Designing a nanobody against a bacterial DUF3471 domain

The nanobody covered a surface of loops, strands and a small helical patch on a bacterial DUF3471 domain-containing protein. Aromatic side chains lay there among small and polar ones. Every structure and effect on binding described here was predicted by computer, not measured.

Target sequence: LPTYAGTYDSAYWGPATISATESGLILTIGPARREYPLRHWEGDTFAFDPSGENAPPGSVSSARFADGTLTIDYFDENGLGTFTRGN

Starting nanobody: QVQLVETGGGLVQAGGSLRLSCVASGGSISDYIVGWFRQAPGKERDFVAGIREDPDNAYYQDSVKGRFTISRDNAKNTVYLQMNSLKPEDTAVYYCKADDFYFNRGGRPYSVWGRGTLVTVSS

Predicted starting complex, target first:
């Protein structure tokens, strides 16, 4: 929960922020700082719905925490989807 | 609907220089992250360099750092890759990619690839 909170950086994609709230973890990412609630999946792996209003139902991305990193499947097509705790 | 065309590839001797251009049309790339990738024969497409919307935010694969420089000129809707001190290992087809950060199409960042330009570095 709070252990995952923080700012994780990708030199390619920019910062991703994980916030702990009363309703769970929130991923904030992108220049517009859009927010995506995380649902727990298994262990240190969470899921969120990257889809917007027009996306197909059931669109899901993983978000996996490991040793100061956050890997987001949605951004990982070219191997660039691992964000590292920056501070 | 942004379209990308790479230019500037060719044959060059080791130690030489080339400048690649990624020219966009059909829309502005000023709000996109733009990356250069390369694919040598028989290998996977590998990241080379990237530049975010803010041109001061450039990122390089270790093997090209100090030799290659990525830059953008939004007025010309173009991203450049200046390649200096070229080595035979740099021989590849070079592709540019523009990534839109937002989830506009079915759960993936919107991205566009160019068709590639061949760079051959001879000894």
């Amino acid at each position: 929960l709070p252990t995952y909170a923080g700012t994780y950086d990708s030199a390619y994609w920019g910062p991703a922020t994980i916030s702990a709230t009363e309703s769970g973890l929130i991923l904030t990412i992108g220049p517009a700082r859009r927010e995506y609630p995380l649902r727990h999946w298994e262990g240190d792996t969470f899921a969120f719905d990257p889809s917007g209003e027009n996306a197909p139902p059931g669109s899901v991305s993983s978000a996996r925490f490991a040793d100061g990193t956050l890997t987001i499947d949605y951004f990982d097509e070219n191997g660039l989807g691992t964000f590292t705790r920056g501070n | 609907q942004v379209q990308l065309v790479e230019t500037g590839g060719g044959l060059v001797q080791a130690g030489g220089s080339l400048r690649l251009s990624c020219v966009a049309s059909g829309g502005s790339i000023s709000d996109y992250i733009v990356g250069w990738f390369r694919q040598a024969p028989g290998k996977e497409r590998d990241f080379v360099a990237g530049i975010r919307e803010d041109p001061d935010n450039a990122y390089y694969q270790d093997s090209v750092k100090g030799r290659f420089t990525i830059s953008r000129d939004n007025a010309k809707n173009t991203v450049y890759l200046q390649m200096n001190s070229l080595k035979p290992e740099d021989t590849a087809v070079y592709y540019c990619k523009a990534d839109d950060f937002y989830f506009n199409r079915g759960g993936r960042p919107y991205s566009v690839w160019g068709r590639g330009t061949l760079v051959t570095v001879s000894s």

Numbering runs sequentially along each chain, rather than by an antibody scheme. Changes were always made to the binder, and the contact partners named are the target's.

Round 1. F103I+N104S altered CDR3, where Phe103 lay against the target's Tyr36, Tyr74 and Phe75 and Asn104 had no steady partner. The pair scored above the starting design and became the running best. Ile103 only grazed Tyr74, while Ser104 packed against it. Smaller side chains may have suited this aromatic patch, though neither change could be credited alone.

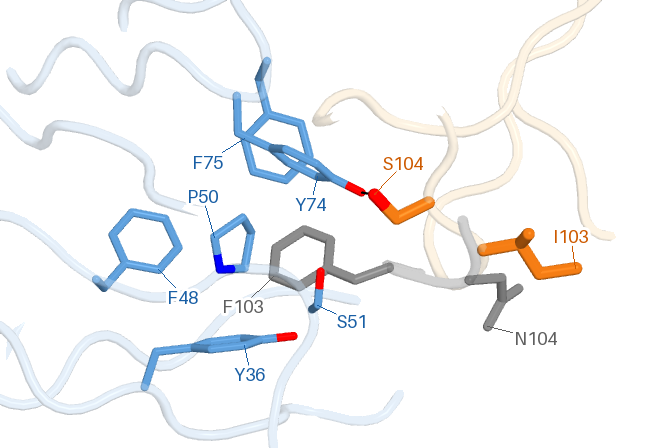
F103I+N104S near the target's Tyr36, Tyr74 and Phe75, with old side chains gray, new ones orange and target residues blue. The close-ups each come from a single predicted structure, whose polar contacts are dashed; some don't hold up in repeat predictions, and the text doesn't count them.

Round 2. E53D+R108F replaced CDR2's Glu53, which brushed Pro31, and CDR3's Arg108, which formed a salt bridge and hydrogen bond with Asp73 and touched Glu77. The variant scored about level with the running best and was not kept. In a shifted pose, Asp53 lost contact and Phe108 settled against Tyr36, Phe48, Pro50, Tyr74 and Phe75. New packing perhaps offset the lost charge pairing.

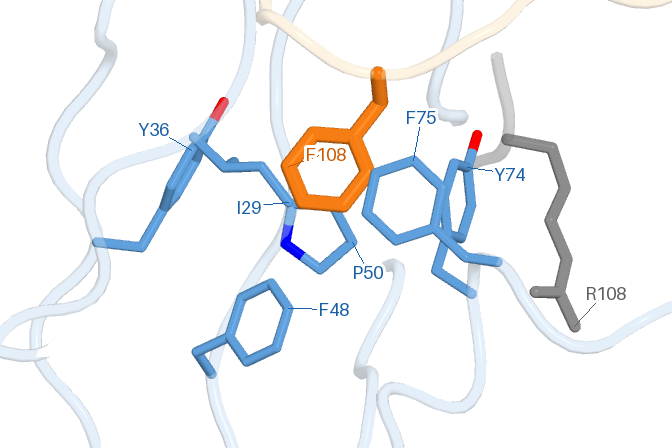
R108F near the target's Tyr36, Phe48 and Tyr74, with the old binder laid onto the new pose.

Round 3. I33V+F101P trimmed CDR1's Ile33, which touched Tyr12 and Trp13, and CDR3's Phe101, which spanned Trp13, Ile29 to Pro31, and Phe75. This was expected to enhance affinity and became the running best. Val33 kept Tyr12, Pro101 kept Trp13 and Pro31, and the binder's Ile103 now packed against Tyr36, Pro50 and Tyr74. Less bulk and a stiffer loop may have seated Ile103 better.

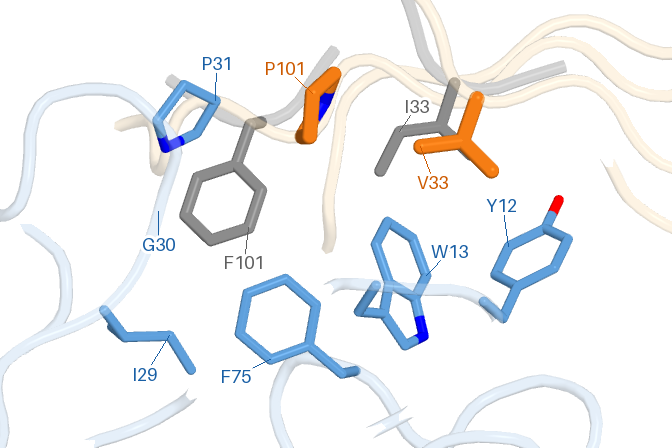
I33V+F101P beside the target's Tyr12, Trp13 and Pro31.

Round 4. R108N+P109W removed the arginine paired with Asp73 and the CDR3 proline resting on Trp13, Tyr74 and Phe75. The design scored far below the running best. The pose moved, leaving Asn108 without a partner and Trp109 just reaching Asn54. Losing both the charge and the compact ring probably unseated the loop.

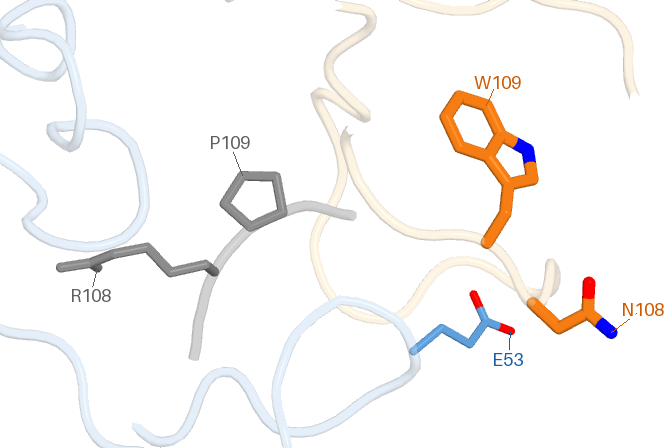
R108N+P109W near the target's Glu53, with the old binder overlaid on the new pose.

Round 5. P101V+S104L changed the proline touching Trp13 and Pro31 and the serine, which by now hydrogen-bonded to Tyr74. Affinity was expected to fall. Val101 kept both partners, but Leu104 packed on Tyr36, which the binder's Ile103 lost. Leucine has no hydroxyl and may have competed for that surface.

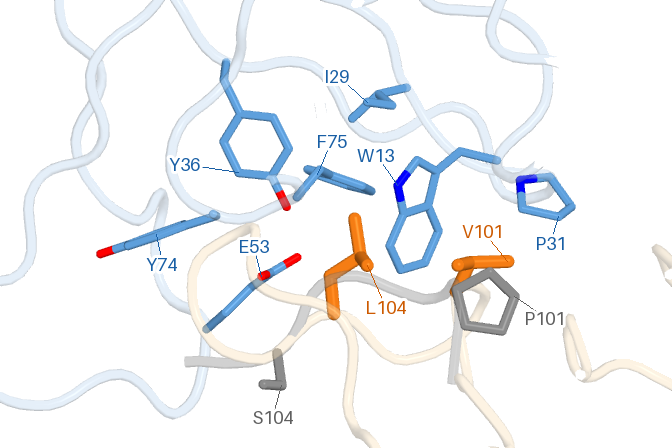
P101V+S104L among the target's Trp13, Pro31, Tyr36 and Tyr74.

Round 6. V33I+R108K lengthened the valine on Tyr12 and swapped the arginine bound to Asp73. It scored below the running best. Ile33 regained Trp13 and Lys108 paired with Glu77, but the binder's Ile103 left Tyr36 and Pro50. Keeping a positive charge was apparently not enough to preserve the loop's fit.

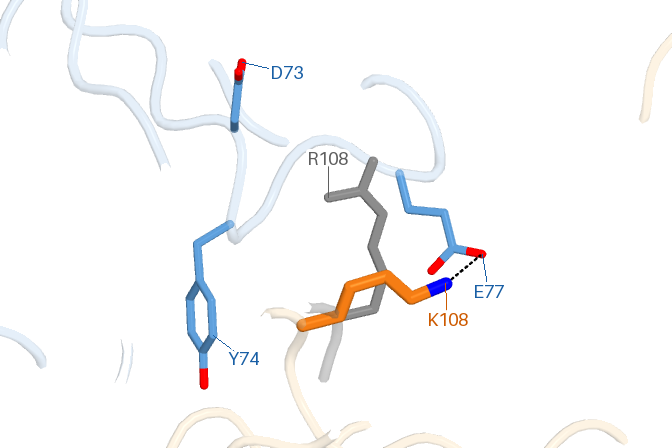
R108K beside the target's Asp73, Tyr74 and Glu77.

Round 7. G50I+Y59F altered CDR2, where Gly50 skimmed Tyr12 and Tyr59 rested on Ala11. The changes were expected to reduce affinity greatly. No reliable pose emerged, so any reason is tentative, but isoleucine may have crowded Tyr12 where glycine had left room.

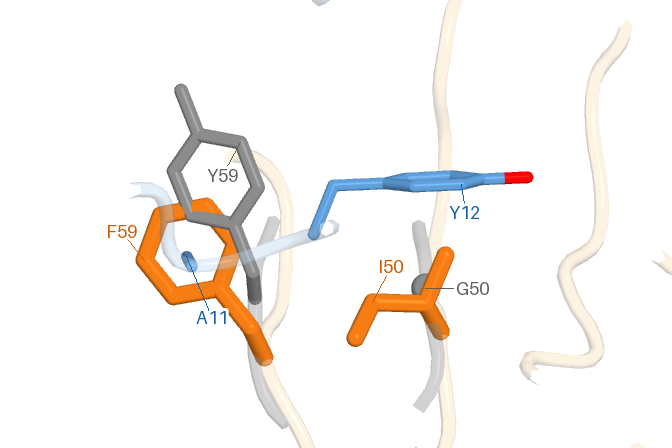
G50I+Y59F with the target's Ala11 and Tyr12.

Round 8. Y59H+K97R+G106S changed the tyrosine on Ala11 and two CDR3 residues: Lys97, which bonded to Glu77 and Asn78, and Gly106, which had no steady partner. The result scored far below the running best. His59 and Arg97 kept the same partners and Ser106 found none, so the contacts did not explain the drop.

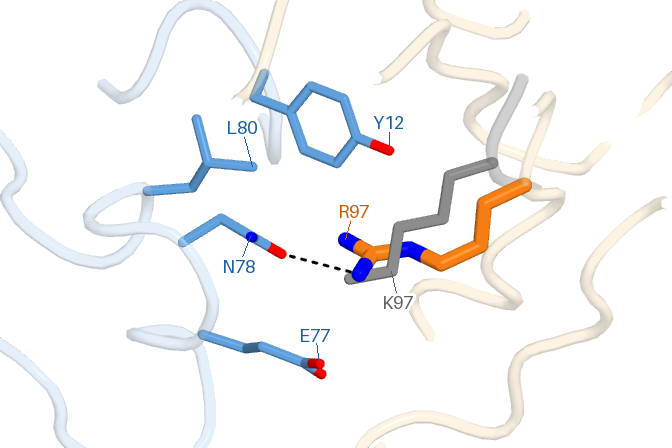
K97R beside the target's Glu77 and Asn78.

Round 9. R52Q+R108Y replaced CDR2's Arg52, which hydrogen-bonded to Ala11's backbone and lay along Tyr12 and Gly14, and the arginine paired with Asp73. Together they were expected to reduce affinity. Gln52 kept the hydrogen bond but lost Gly14, and Tyr108 merely packed on Glu77. Shorter reach and a missing salt bridge could both have contributed.

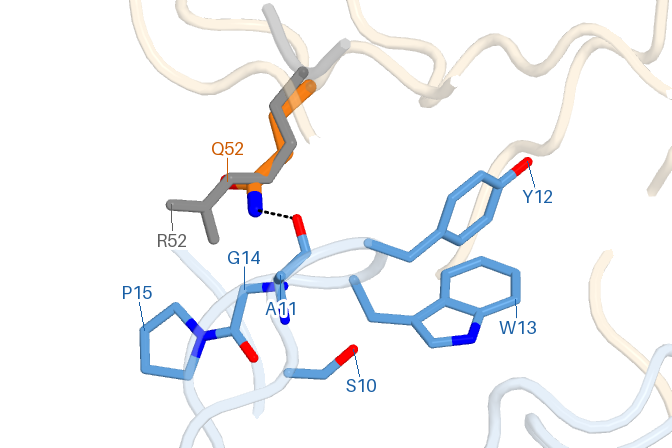
R52Q along the target's Ala11, Tyr12 and Gly14.

Round 10. D99L+R105D changed CDR3's Asp99, which hydrogen-bonded to Tyr12 and touched Trp13, and Arg105, which leaned on Ser51. The variant scored far below the running best. It could not be placed confidently on the target. Leucine's inability to hydrogen-bond was one plausible cause, and the charge reversal another.

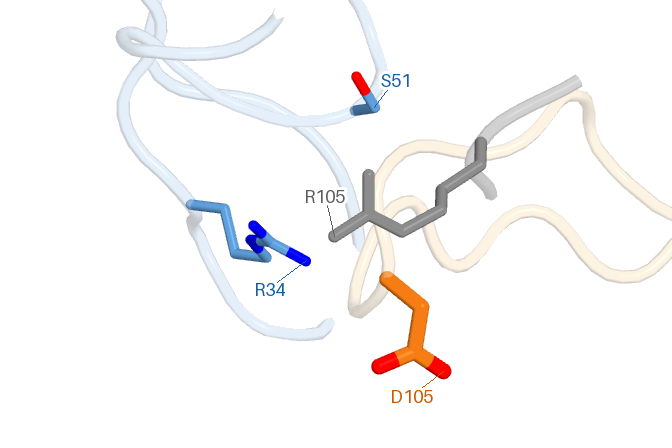
R105D near the target's Arg34 and Ser51, with the variant laid onto the earlier pose.

Round 11. R52L+Y59M+P109N replaced the arginine and tyrosine contacting Ala11 and the proline on Trp13, Tyr74 and Phe75. A large loss of affinity was expected. Met59 added Tyr12, but Leu52 made only glancing contacts and Asn109 kept just Tyr74. The lost backbone hydrogen bond and aromatic packing likely outweighed the gain.

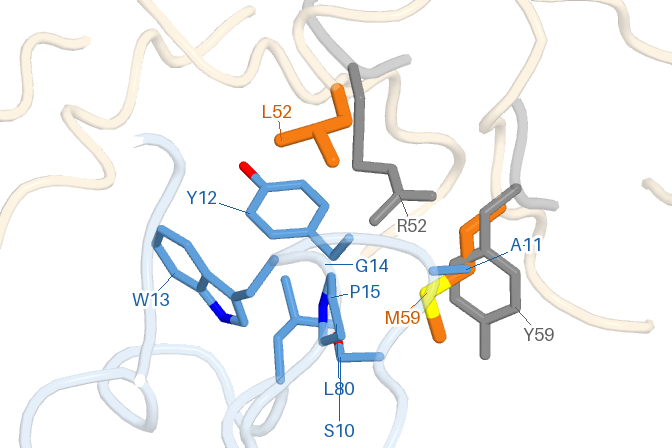
R52L+Y59M beside the target's Ala11, Tyr12 and Gly14.

Round 12. R105P+G106S altered the arginine on Ser51 and the unengaged glycine next to it. This scored below the running best. Both new residues barely reached the target, and the binder's Ser104 lost its hydrogen bonds to Tyr74. Adding proline while removing glycine may have overconstrained the turn.

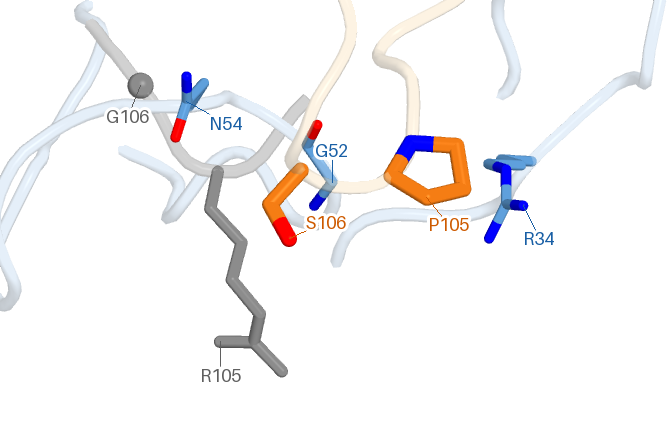
R105P+G106S near the target's Arg34, Gly52 and Asn54, with the old binder laid onto the new pose.

Round 13. R108F+P109L again exchanged the arginine at Asp73 and the proline on the aromatic patch. The pair was expected to reduce affinity sharply. Phe108 touched Pro56 and made a backbone hydrogen bond to Tyr74, while the binder's Ser104 lost its bonds there. Leu109 kept all of proline's partners, hinting that proline also served to shape the loop.

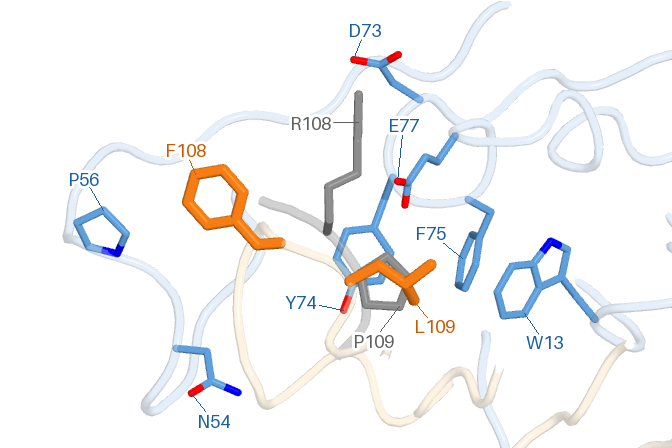
R108F+P109L near the target's Trp13, Asp73, Tyr74 and Phe75.

Round 14. R52Y+I103V changed the arginine bonded to Ala11 and the isoleucine nestled among Tyr36, Pro50, Tyr74 and Phe75. The design scored far below the running best. Tyr52 packed broadly but made no hydrogen bond, and Val103 only brushed Tyr74, probably too short to fill the patch.

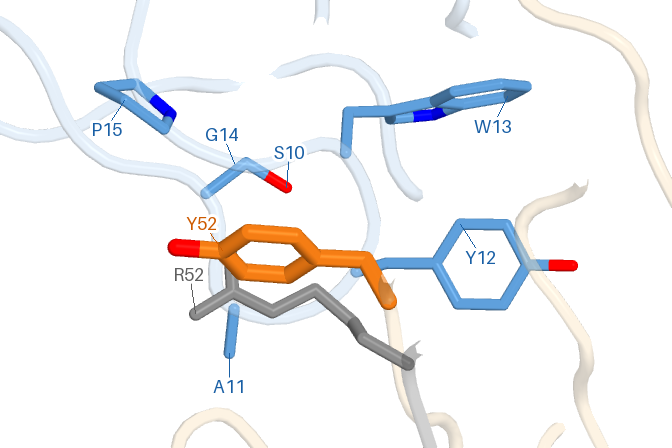
R52Y along the target's Ala11, Tyr12, Gly14 and Pro15.

Round 15. S104W+R105N replaced the serine bonded to Tyr74 and the arginine on Ser51. Affinity was expected to drop steeply. The pose shifted, Trp104 made only light contacts around Tyr36, and Asn105 had no steady partner. As with leucine, a bulky residue at 104 seemed a poor fit.

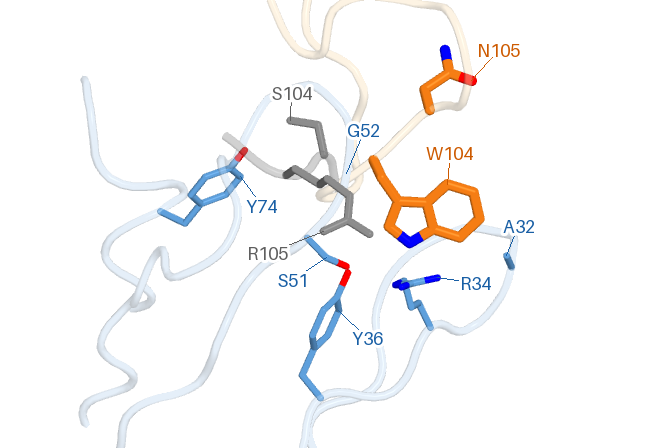
S104W+R105N near the target's Tyr36, Ser51 and Tyr74.

Round 16. Y59M+R108F changed the tyrosine on Ala11 and the arginine at Asp73. It scored below the running best. Met59 again added Tyr12, while Phe108 made only a backbone hydrogen bond to Tyr74. Without the packing it had found in round 2, phenylalanine apparently could not make up for the salt bridge.

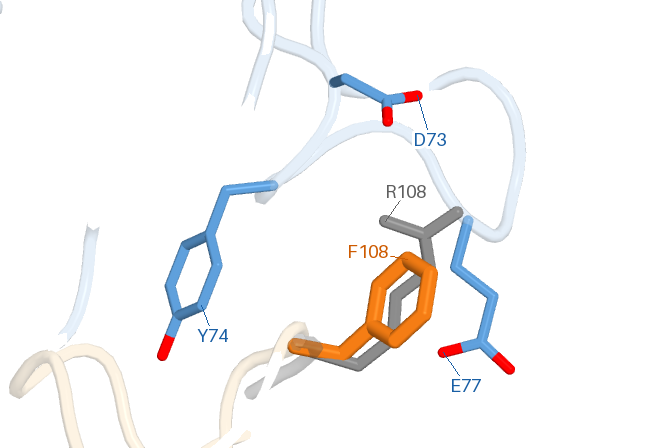
R108F beside the target's Asp73, Tyr74 and Glu77.

Round 17. N57S+Y102E+R105P changed CDR2's unengaged Asn57, CDR3's Tyr102, which lay on Pro31 and Ala32, and the arginine on Ser51. The trio was expected to enhance affinity and became the running best. Ser57 grazed Ala11, Pro105 kept Ser51, and Glu102 added Gly30 and a hydrogen bond to Ala32's backbone. The binder's Ile103 also reached Ile29 and Phe48, suggesting a better-seated loop. Unlike in round 12, Pro105 had a flexible glycine after it, though no change was isolated.

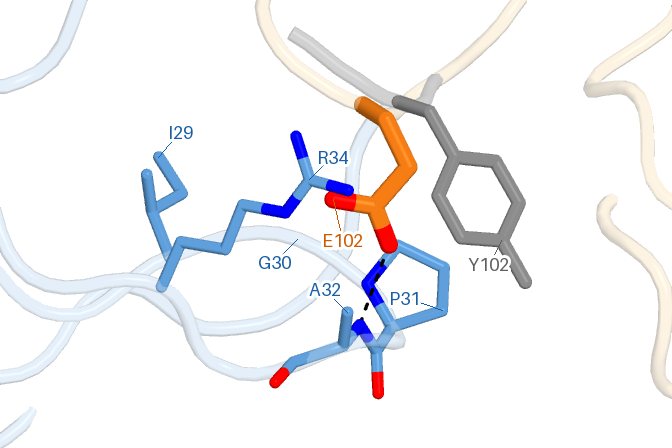
Y102E beside the target's Gly30, Pro31 and Ala32.

Round 18. R52N+D99Y replaced the arginine bonded to Ala11 and the aspartate bonded to Tyr12, both of which also touched Trp13. The variant scored far below the running best. No dependable pose was found, perhaps because both polar anchors on this target loop were disturbed at once.

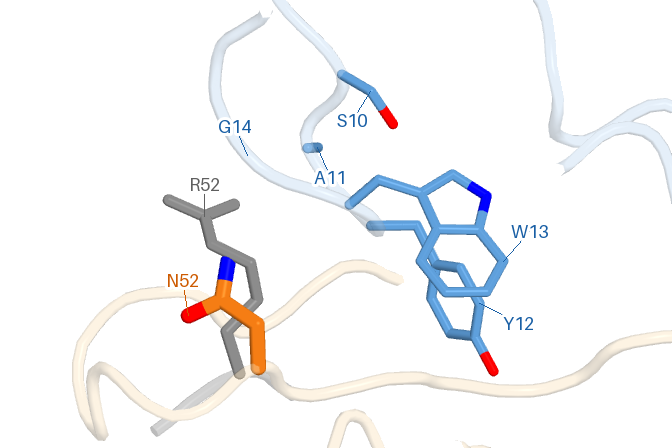
R52N near the target's Ala11, Tyr12 and Trp13.

Round 19. P101S+P109F removed the prolines resting on Pro31 and Tyr74, respectively. This was expected to reduce affinity greatly. Ser101 touched Trp13 instead, Phe109 had no steady contact, and the binder's Ile103 lost Ile29. Without these two rigid residues, CDR3 may have held its shape less well.

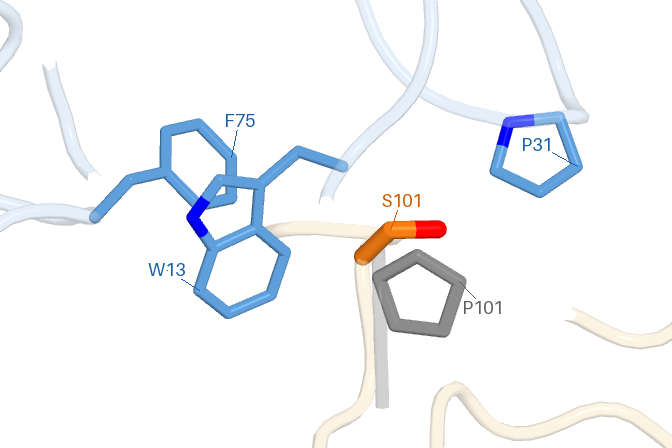
P101S among the target's Trp13, Pro31 and Phe75.

The best design overall came from round 17. It carried I33V+N57S+F101P+Y102E+F103I+N104S+R105P, had a confidently modelled interface, and scored far above the start.

Final nanobody: QVQLVETGGGLVQAGGSLRLSCVASGGSISDYVVGWFRQAPGKERDFVAGIREDPDSAYYQDSVKGRFTISRDNAKNTVYLQMNSLKPEDTAVYYCKADDPEISPGGRPYSVWGRGTLVTVSS

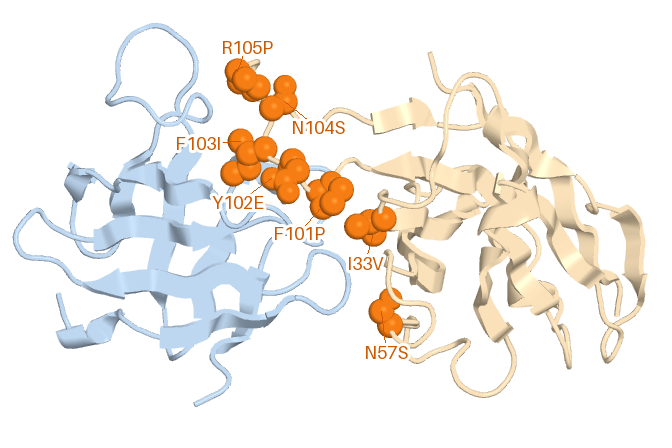
The whole final complex, with the target pale blue, the binder pale orange and side chains that differ from the start as orange spheres.

The predictions favored a binder that held two regions of this target. At the Ala11 to Gly14 loop, they favored hydrogen bonds from the binder's long Arg52 and acidic Asp99, with Val33, Phe47 and Tyr59 packing alongside and Gly50 leaving room. At the hydrophobic patch around the target's Tyr36, Phe48, Tyr74 and Phe75, they favored the binder's branched Ile103, a small Ser104 and prolines at 101 and 109. Around the edges, the binder's Glu102 bonded to Ala32's backbone, Lys97 bonded to Asn78, Phe37 covered Asn78 and Leu80, and Arg108 paired with an acid, finally Glu77.

Because changes always came in groups, these preferences remain inferences. The predictions argued against replacing the binder's Arg52, Asp99 or Pro109, adding bulk at 50 or 104, shortening Ile103, or giving up Gly106. Replacing Arg108 at best broke even. Overall, they favored a compact, partly rigid CDR3 with its polar anchors intact.